# Nanobody variants against an N-acetylmuramoyl-L-alanine amidase domain-containing protein

The target was an N-acetylmuramoyl-L-alanine amidase domain-containing protein.

Target sequence: MKFNRKYELGNNEGSSQLATHQYIIIHDTGNDNNKGINSGRNEAIYMSNHWQNAYTHAIVDDNDIYIVGTPPYVAYGAGAIANQRSPFQIELAHVNSQARFNKSYKMYIEAIKYFAKKYNIPLTLDTSGNGIKSHLWVSENIWGDHTDPYGYLKKWGISKAQLIKDLGAKTAKNNDYYDRALQVRAKTKVSRYRDLSFKRKVDTFPKGTLFDIYATIKYKNITRFKLANGLFITSNKAYVKRLK

Starting nanobody sequence: EVQLVESGGGLVQPGGSLRLSCAASGFSLSDDVWIHWVRRAPGKGEELVARILPKYGKTYYADSVKGRFTISADISKNTAYLQMNSLRVEDTAVYYCARDNLYDGEDDISDFFFHWGQGTLVTVSS

The predicted pose of the binder on its target:
Amino acid sequence: MKFNRKYELGNNEGSSQLATHQYIIIHDTGNDNNKGINSGRNEAIYMSNHWQNAYTHAIVDDNDIYIVGTPPYVAYGAGAIANQRSPFQIELAHVNSQARFNKSYKMYIEAIKYFAKKYNIPLTLDTSGNGIKSHLWVSENIWGDHTDPYGYLKKWGISKAQLIKDLGAKTAKNNDYYDRALQVRAKTKVSRYRDLSFKRKVDTFPKGTLFDIYATIKYKNITRFKLANGLFITSNKAYVKRLK
Amino acid sequence: EVQLVESGGGLVQPGGSLRLSCAASGFSLSDDVWIHWVRRAPGKGEELVARILPKYGKTYYADSVKGRFTISADISKNTAYLQMNSLRVEDTAVYYCARDNLYDGEDDISDFFFHWGQGTLVTVSS
């Protein structure tokens, strides 16, 4: 996940108060007068220059995810009570074609899920308790008179039911990787790594080597095996065979 | 390996000054990252003191330290600094340097680790 931080608040702009990790609040900009090629950038520039009135943590279009408020500090998106409970609020910028909407919506969902994982917030939409909250839900249950993002999403063919599915949808499970194990045997050379992305190799072991698995860690749409010493190995069935 | 090493804490009288350092390794201060100074007083939660985004020259200060503390960065030394002037008893805390976890969007290991230094104790007492 890559973020554009060029328009992020600084110079003592915005709040220094840490939010509690209860809600991710989702919005759309509501601005059909700004739907051209730079719509997200223009919204980020405007919001950063008018932050005293309102701001969210992020604005997304089909080009970028623009950071304005710094997570997990409070933003001014949804009234004082909801703001204090939200480490991340996101605006979907308007766009002028279905193709641009589809790309922006995918990025919107990906950003919501990224920060929900980061702050341990459930992906449930508009229910009681912690979770993902529309600005409509905040208005109906806490404070305000907003209906976003549902009108804009419906305009481009996304129902509330589809949004619930997309928020709750898991990354497609890759059946080439074990989902758990207690012990595996190397089927070929197996390396140990310091990181889940396998950028920092430590050493390599030959075919037949046994590894005791401390934990199975989800990584993108696959898994990694964590060893007791904190190093990681592949869970790919082509490289290891589960014994237990 | 990302590391942050704080130094420069100590005992000081009210009205005195200290300069804290945060030496970074495993990443560059010229990246799109905030470096935070956060403090924890005895029996209290974490409080933002100051933060800096060196790439864009942006700073932020808590109201409680504004005008007394100055955050800066030397990209060539990969080090952030907190100059603390006009210290008060209520500034007594362990001060931590921290990097935000938005740095590496491809590597999700940051979701399980927060990159803090070990902290440096500042005691303000007459």

All structures and binding outcomes were predicted by computer, and none was measured.

## The beginning of CDR2

The first step, R51K, replaced a binder arginine that hydrogen-bonded to target T70 and lay against T70 and Y73. The calculation disfavored it, and the starting design remained the baseline. No reliable pose emerged, but lysine may have lacked the reach and flat guanidinium group that suited arginine to this site.

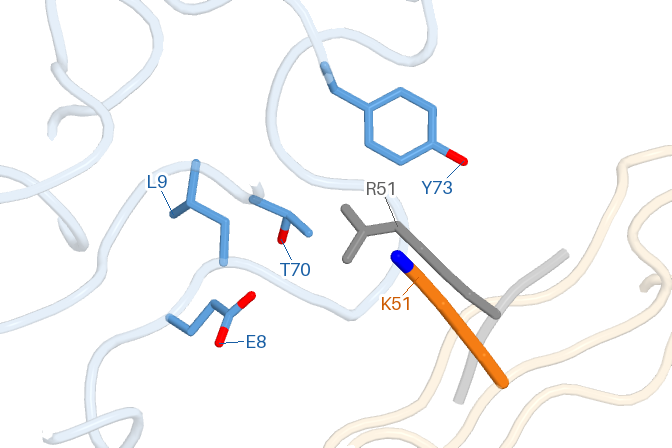
R51K, with the old side chain in gray, the new one in orange and target E8, L9, T70 and Y73 in blue. Only one of the repeated predictions is pictured each time, with dashes for its possible hydrogen bonds; some don't hold up in repeat predictions, and the text doesn't count them.

L53M changed a nearby leucine that only grazed target R5. This replacement was favored and became the baseline. M53 rested against R5, probably because its longer, unbranched side chain could follow the arginine's aliphatic stem.

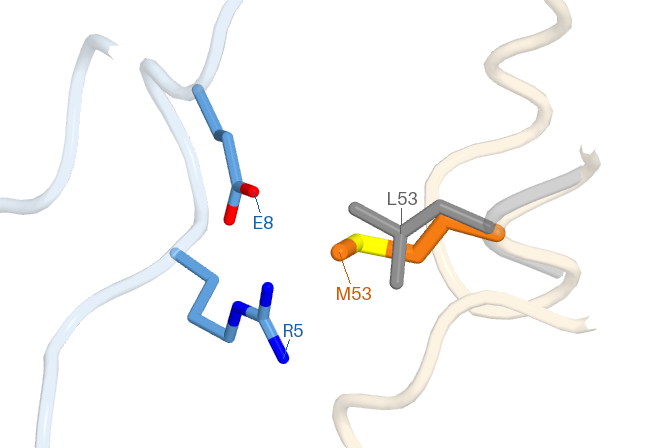
L53M beside target R5 and E8, with the old binder superposed on the new pose.

With M53 in place, R51H exchanged the arginine contacting target T70 and Y73 for histidine. The variant was strongly disfavored and was dropped. Its pose was uncertain, although a short, mostly neutral imidazole seemed unlikely to reproduce arginine's contacts.

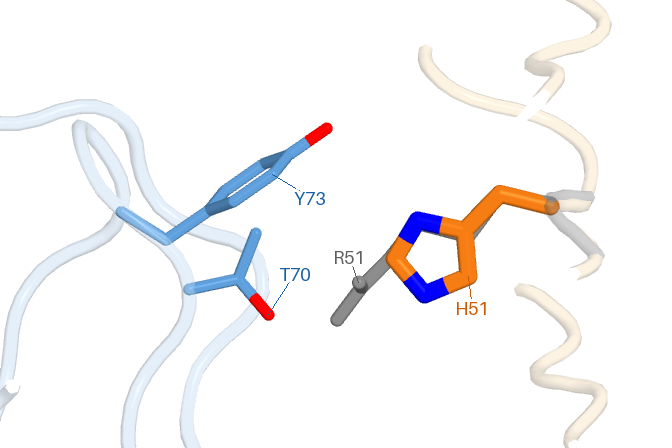
R51H superposed on the earlier pose, with target T70 and Y73.

## CDR3 and the neighboring CDR2 surface

In CDR3, D111W replaced an aspartate in marginal contact with target K118. The calculation disfavored the change, so D111 stayed. W111 found no lasting partner, and while binder L102 gained contact with target P71, binder R51 lost its packing against Y73. The bulky ring may have disturbed the interface without contributing to it.

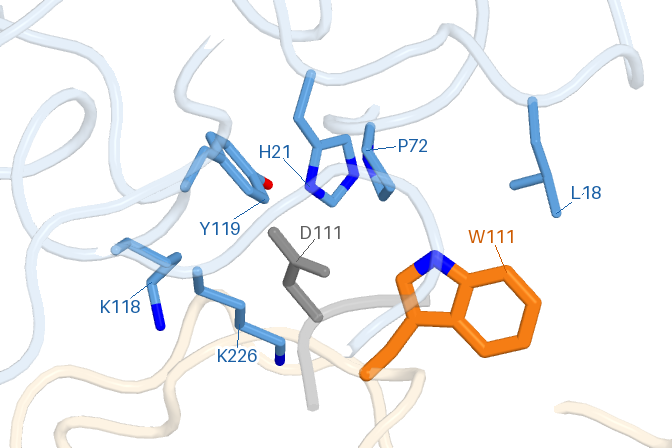
D111W with target L18, H21, P72, K118, Y119 and K226.

G105D added a side chain at a CDR3 position that had no persistent target contact. It was strongly favored, making L53M/G105D the baseline. D105 lay against target Y114, and the backbone of binder D104 gained a hydrogen bond to target K118. Replacing the flexible glycine plausibly steadied the loop, and a negative charge may have suited this lysine-bearing helix.

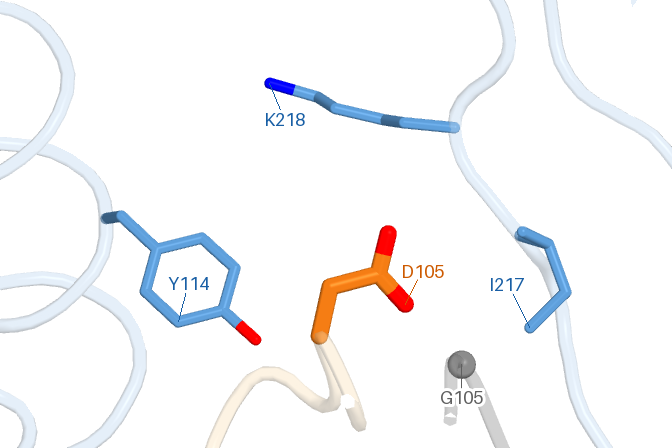
G105D with target Y114, I217 and K218, the old binder overlaid on the new pose.

Y56Q removed a CDR2 ring that rested on target R5 and K6. This step was disfavored and was not carried forward. Q56 hydrogen-bonded to the R5 backbone, but binder K58 lost its bond to the K6 backbone, and binder Y103 and D105 lost contacts with target Y114. The new polar interaction apparently could not replace the ring's broad surface.

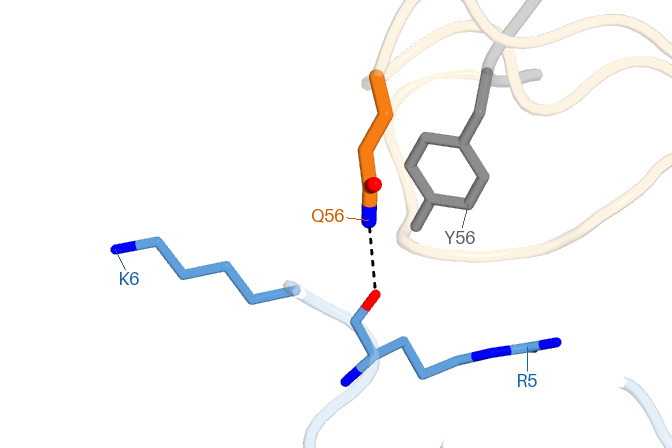
Y56Q beside target R5 and K6.

I109W enlarged a CDR3 residue that did not consistently reach the target. The calculation was essentially indifferent, and the baseline kept I109. W109 merely brushed target H21, presumably burying too little surface to matter.

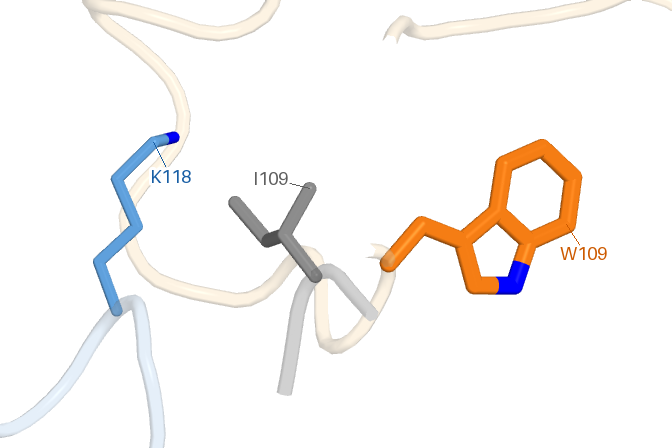
I109W shown with target K118.

R51T put threonine in place of the CDR2 arginine that met target T70 and Y73. Strongly disfavored, it left the baseline unchanged. The variant could not be placed with confidence. Together with lysine and histidine, it suggested that neither positive charge nor hydrogen bonding sufficed without arginine's length and shape.

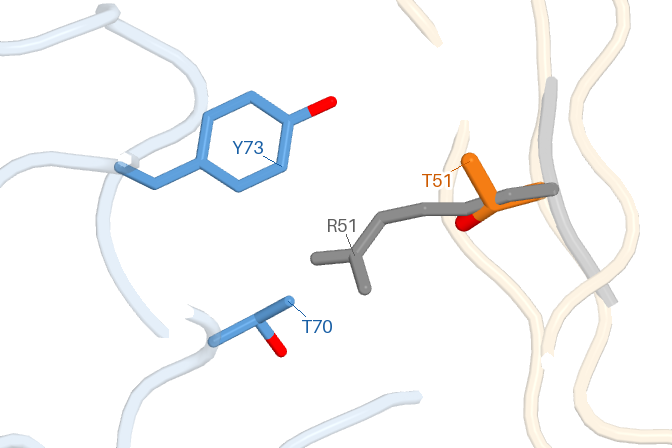
R51T overlaid on the earlier pose, with target T70 and Y73.

D105F exchanged the CDR3 aspartate lying against target Y114 for phenylalanine. The replacement was disfavored, and D105 was retained. F105 held no stable contact, and the binder moved, bringing its W34, F113 and F114 against target G10, H21 and Y73, respectively. Meanwhile, binder R51 lost its packing on T70 and Y73, and binder Y103 its backbone bond to Y114. The new contacts seemed not to compensate, and a small acidic residue appeared to suit position 105 better than a hydrophobic ring.

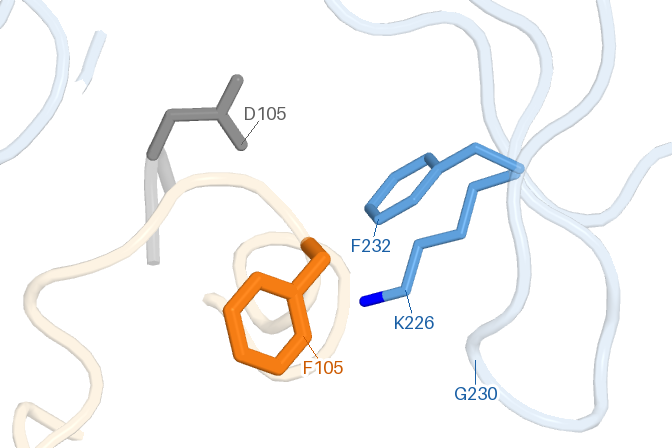
D105F with target K226, G230 and F232, the old binder superposed on the new pose.

## CDR1 and CDR2 along the target's N-terminal loop

Y56I substituted isoleucine for the binder tyrosine covering target R5 and K6. The calculation strongly disfavored it, and Y56 stayed. I56 made no sustained contact and the pose changed: binder K58 lost its bond to the target K6 backbone and its packing on G10, while framework L48 met target S16. With glutamine also disfavored, the position appeared to need tyrosine's extended ring more than polarity or hydrophobicity alone.

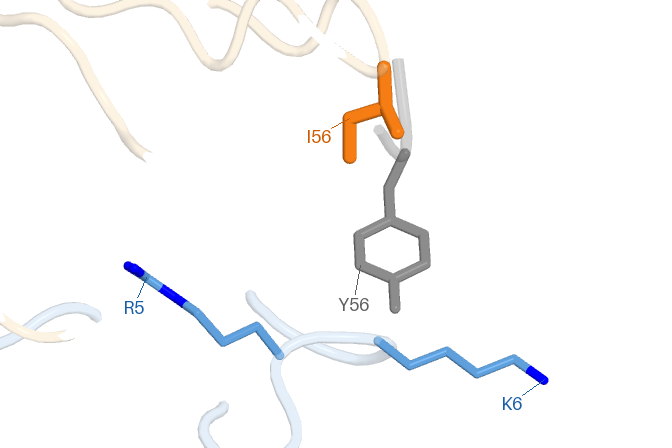
Y56I beside target R5 and K6.

In CDR1, W34F altered a tryptophan that both pressed against target E8 and hydrogen-bonded to it. This variant was strongly disfavored and set aside. F34 kept the packing without the hydrogen bond, and binder Y103 lost its backbone bond to target Y114. The likely cause was removal of the indole NH, a donor that phenylalanine lacks.

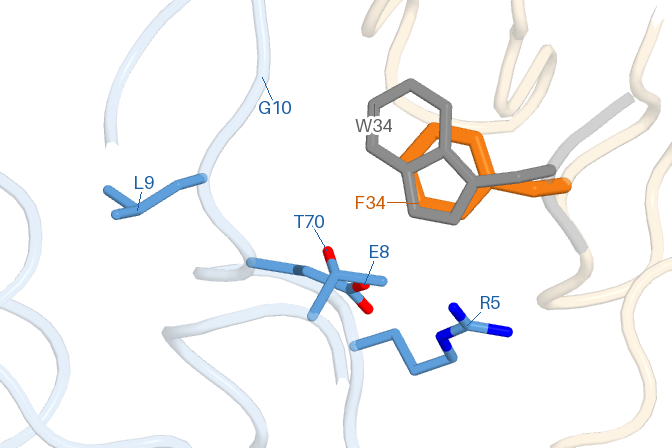
W34F with target R5, E8, L9, G10 and T70.

M53R replaced the CDR2 methionine that lay along target R5. It was strongly disfavored by the calculation, so M53 remained. R53 still touched R5 and hydrogen-bonded to its backbone, but brought like charges together. The binder shifted, its D32 and Y56 lost their packing on R5, and its R51 no longer lay against target T70. Repulsion probably outweighed the added bond.

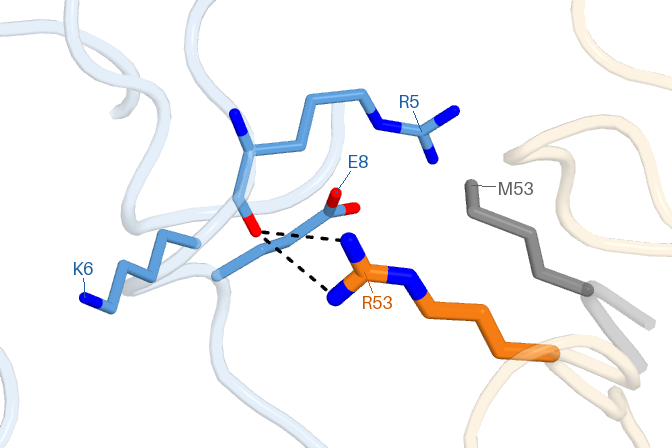
M53R beside target R5, K6 and E8.

## The middle of CDR3 and the site beside target R5

D104L changed a CDR3 aspartate whose backbone hydrogen-bonded to target Y114 and K118. The step was strongly disfavored, and the baseline held. In an altered pose, L104 only skimmed target M1, binder Y103 lost contacts with target F3 and Y114, and binder D105 came away from Y114. Although D104 bonded through its backbone, its side chain may have supported the loop shape those bonds required.

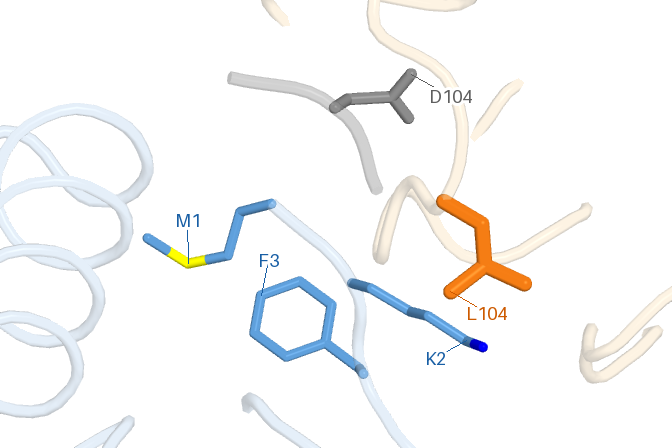
D104L with target M1, K2 and F3, the old binder overlaid on the new pose.

M53N placed asparagine where the binder's methionine contacted target R5. The calculation strongly disfavored this replacement, which was discarded. N53 had no regular partner, and the binder moved, losing the packing of its R51 on target T70 and its D105 on target Y114. The variants at position 53 together pointed to a need for a long, flexible, uncharged side chain.

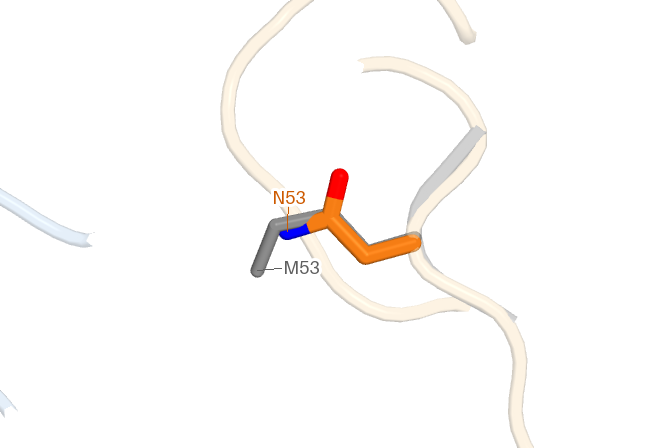
M53N, with the old binder superposed on the new pose.

D108Y replaced a CDR3 aspartate that lacked any lasting target contact. It was favored and joined the baseline. Y108 settled against target H21, suggesting that the larger aromatic side chain reached a surface that aspartate could not.

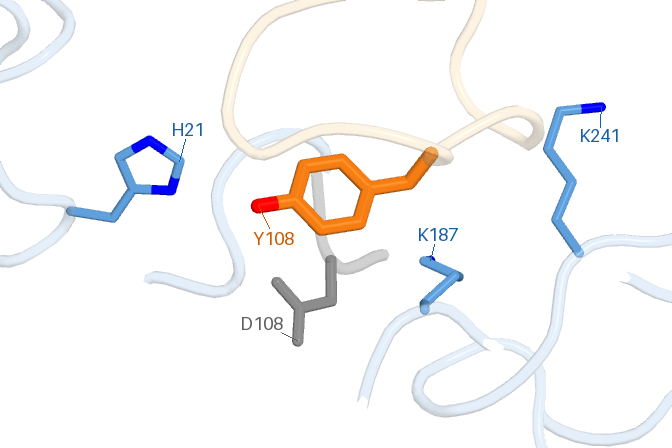
D108Y with target H21, K187 and K241, the old binder overlaid on the new pose.

## The whole interface

The best design of the series was L53M/G105D/D108Y. The calculation strongly favored it over the start, and its interface was predicted with confidence. In this model, binder D105 also formed a salt bridge with target K117.

Final nanobody sequence: EVQLVESGGGLVQPGGSLRLSCAASGFSLSDDVWIHWVRRAPGKGEELVARIMPKYGKTYYADSVKGRFTISADISKNTAYLQMNSLRVEDTAVYYCARDNLYDDEDYISDFFFHWGQGTLVTVSS

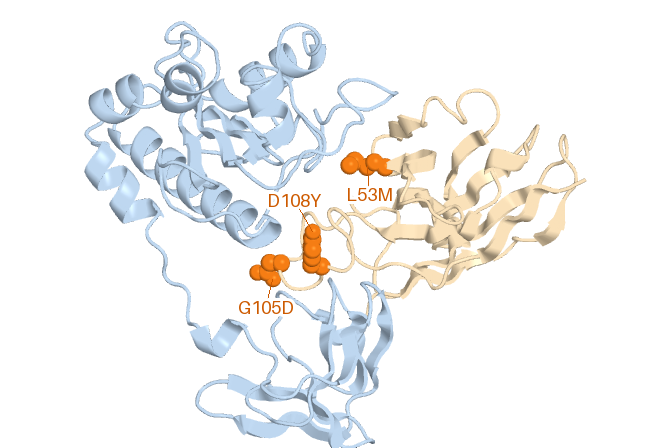
The final complex, with the target in pale blue, the binder in pale orange and the L53M/G105D/D108Y side chains as orange spheres.

Along the target's N-terminal loop, the predictions favored a binder with tryptophan at 34 to hydrogen-bond to E8, methionine at 53 to lie along R5, and tyrosine at 56 to cover R5 and K6. Arginine at 51, facing target T70 and Y73, was preferred to every alternative tried. Binder K58 to Y61 supplied hydrogen bonds along the loop, and D100 a salt bridge to R5, although these positions were not varied.

In CDR3, the predictions favored aspartates at 104 and 105 against the target helix bearing Y114, K117 and K118, and tyrosine at 108 against H21. Tryptophan offered no predicted gain at 109 and was disfavored at 111. The changes to avoid, by these calculations, were a positive or short polar residue at 53, hydrophobic replacements at 104 or 105, and loss of the arginine at 51, the ring at 56 or the hydrogen-bond donor at 34.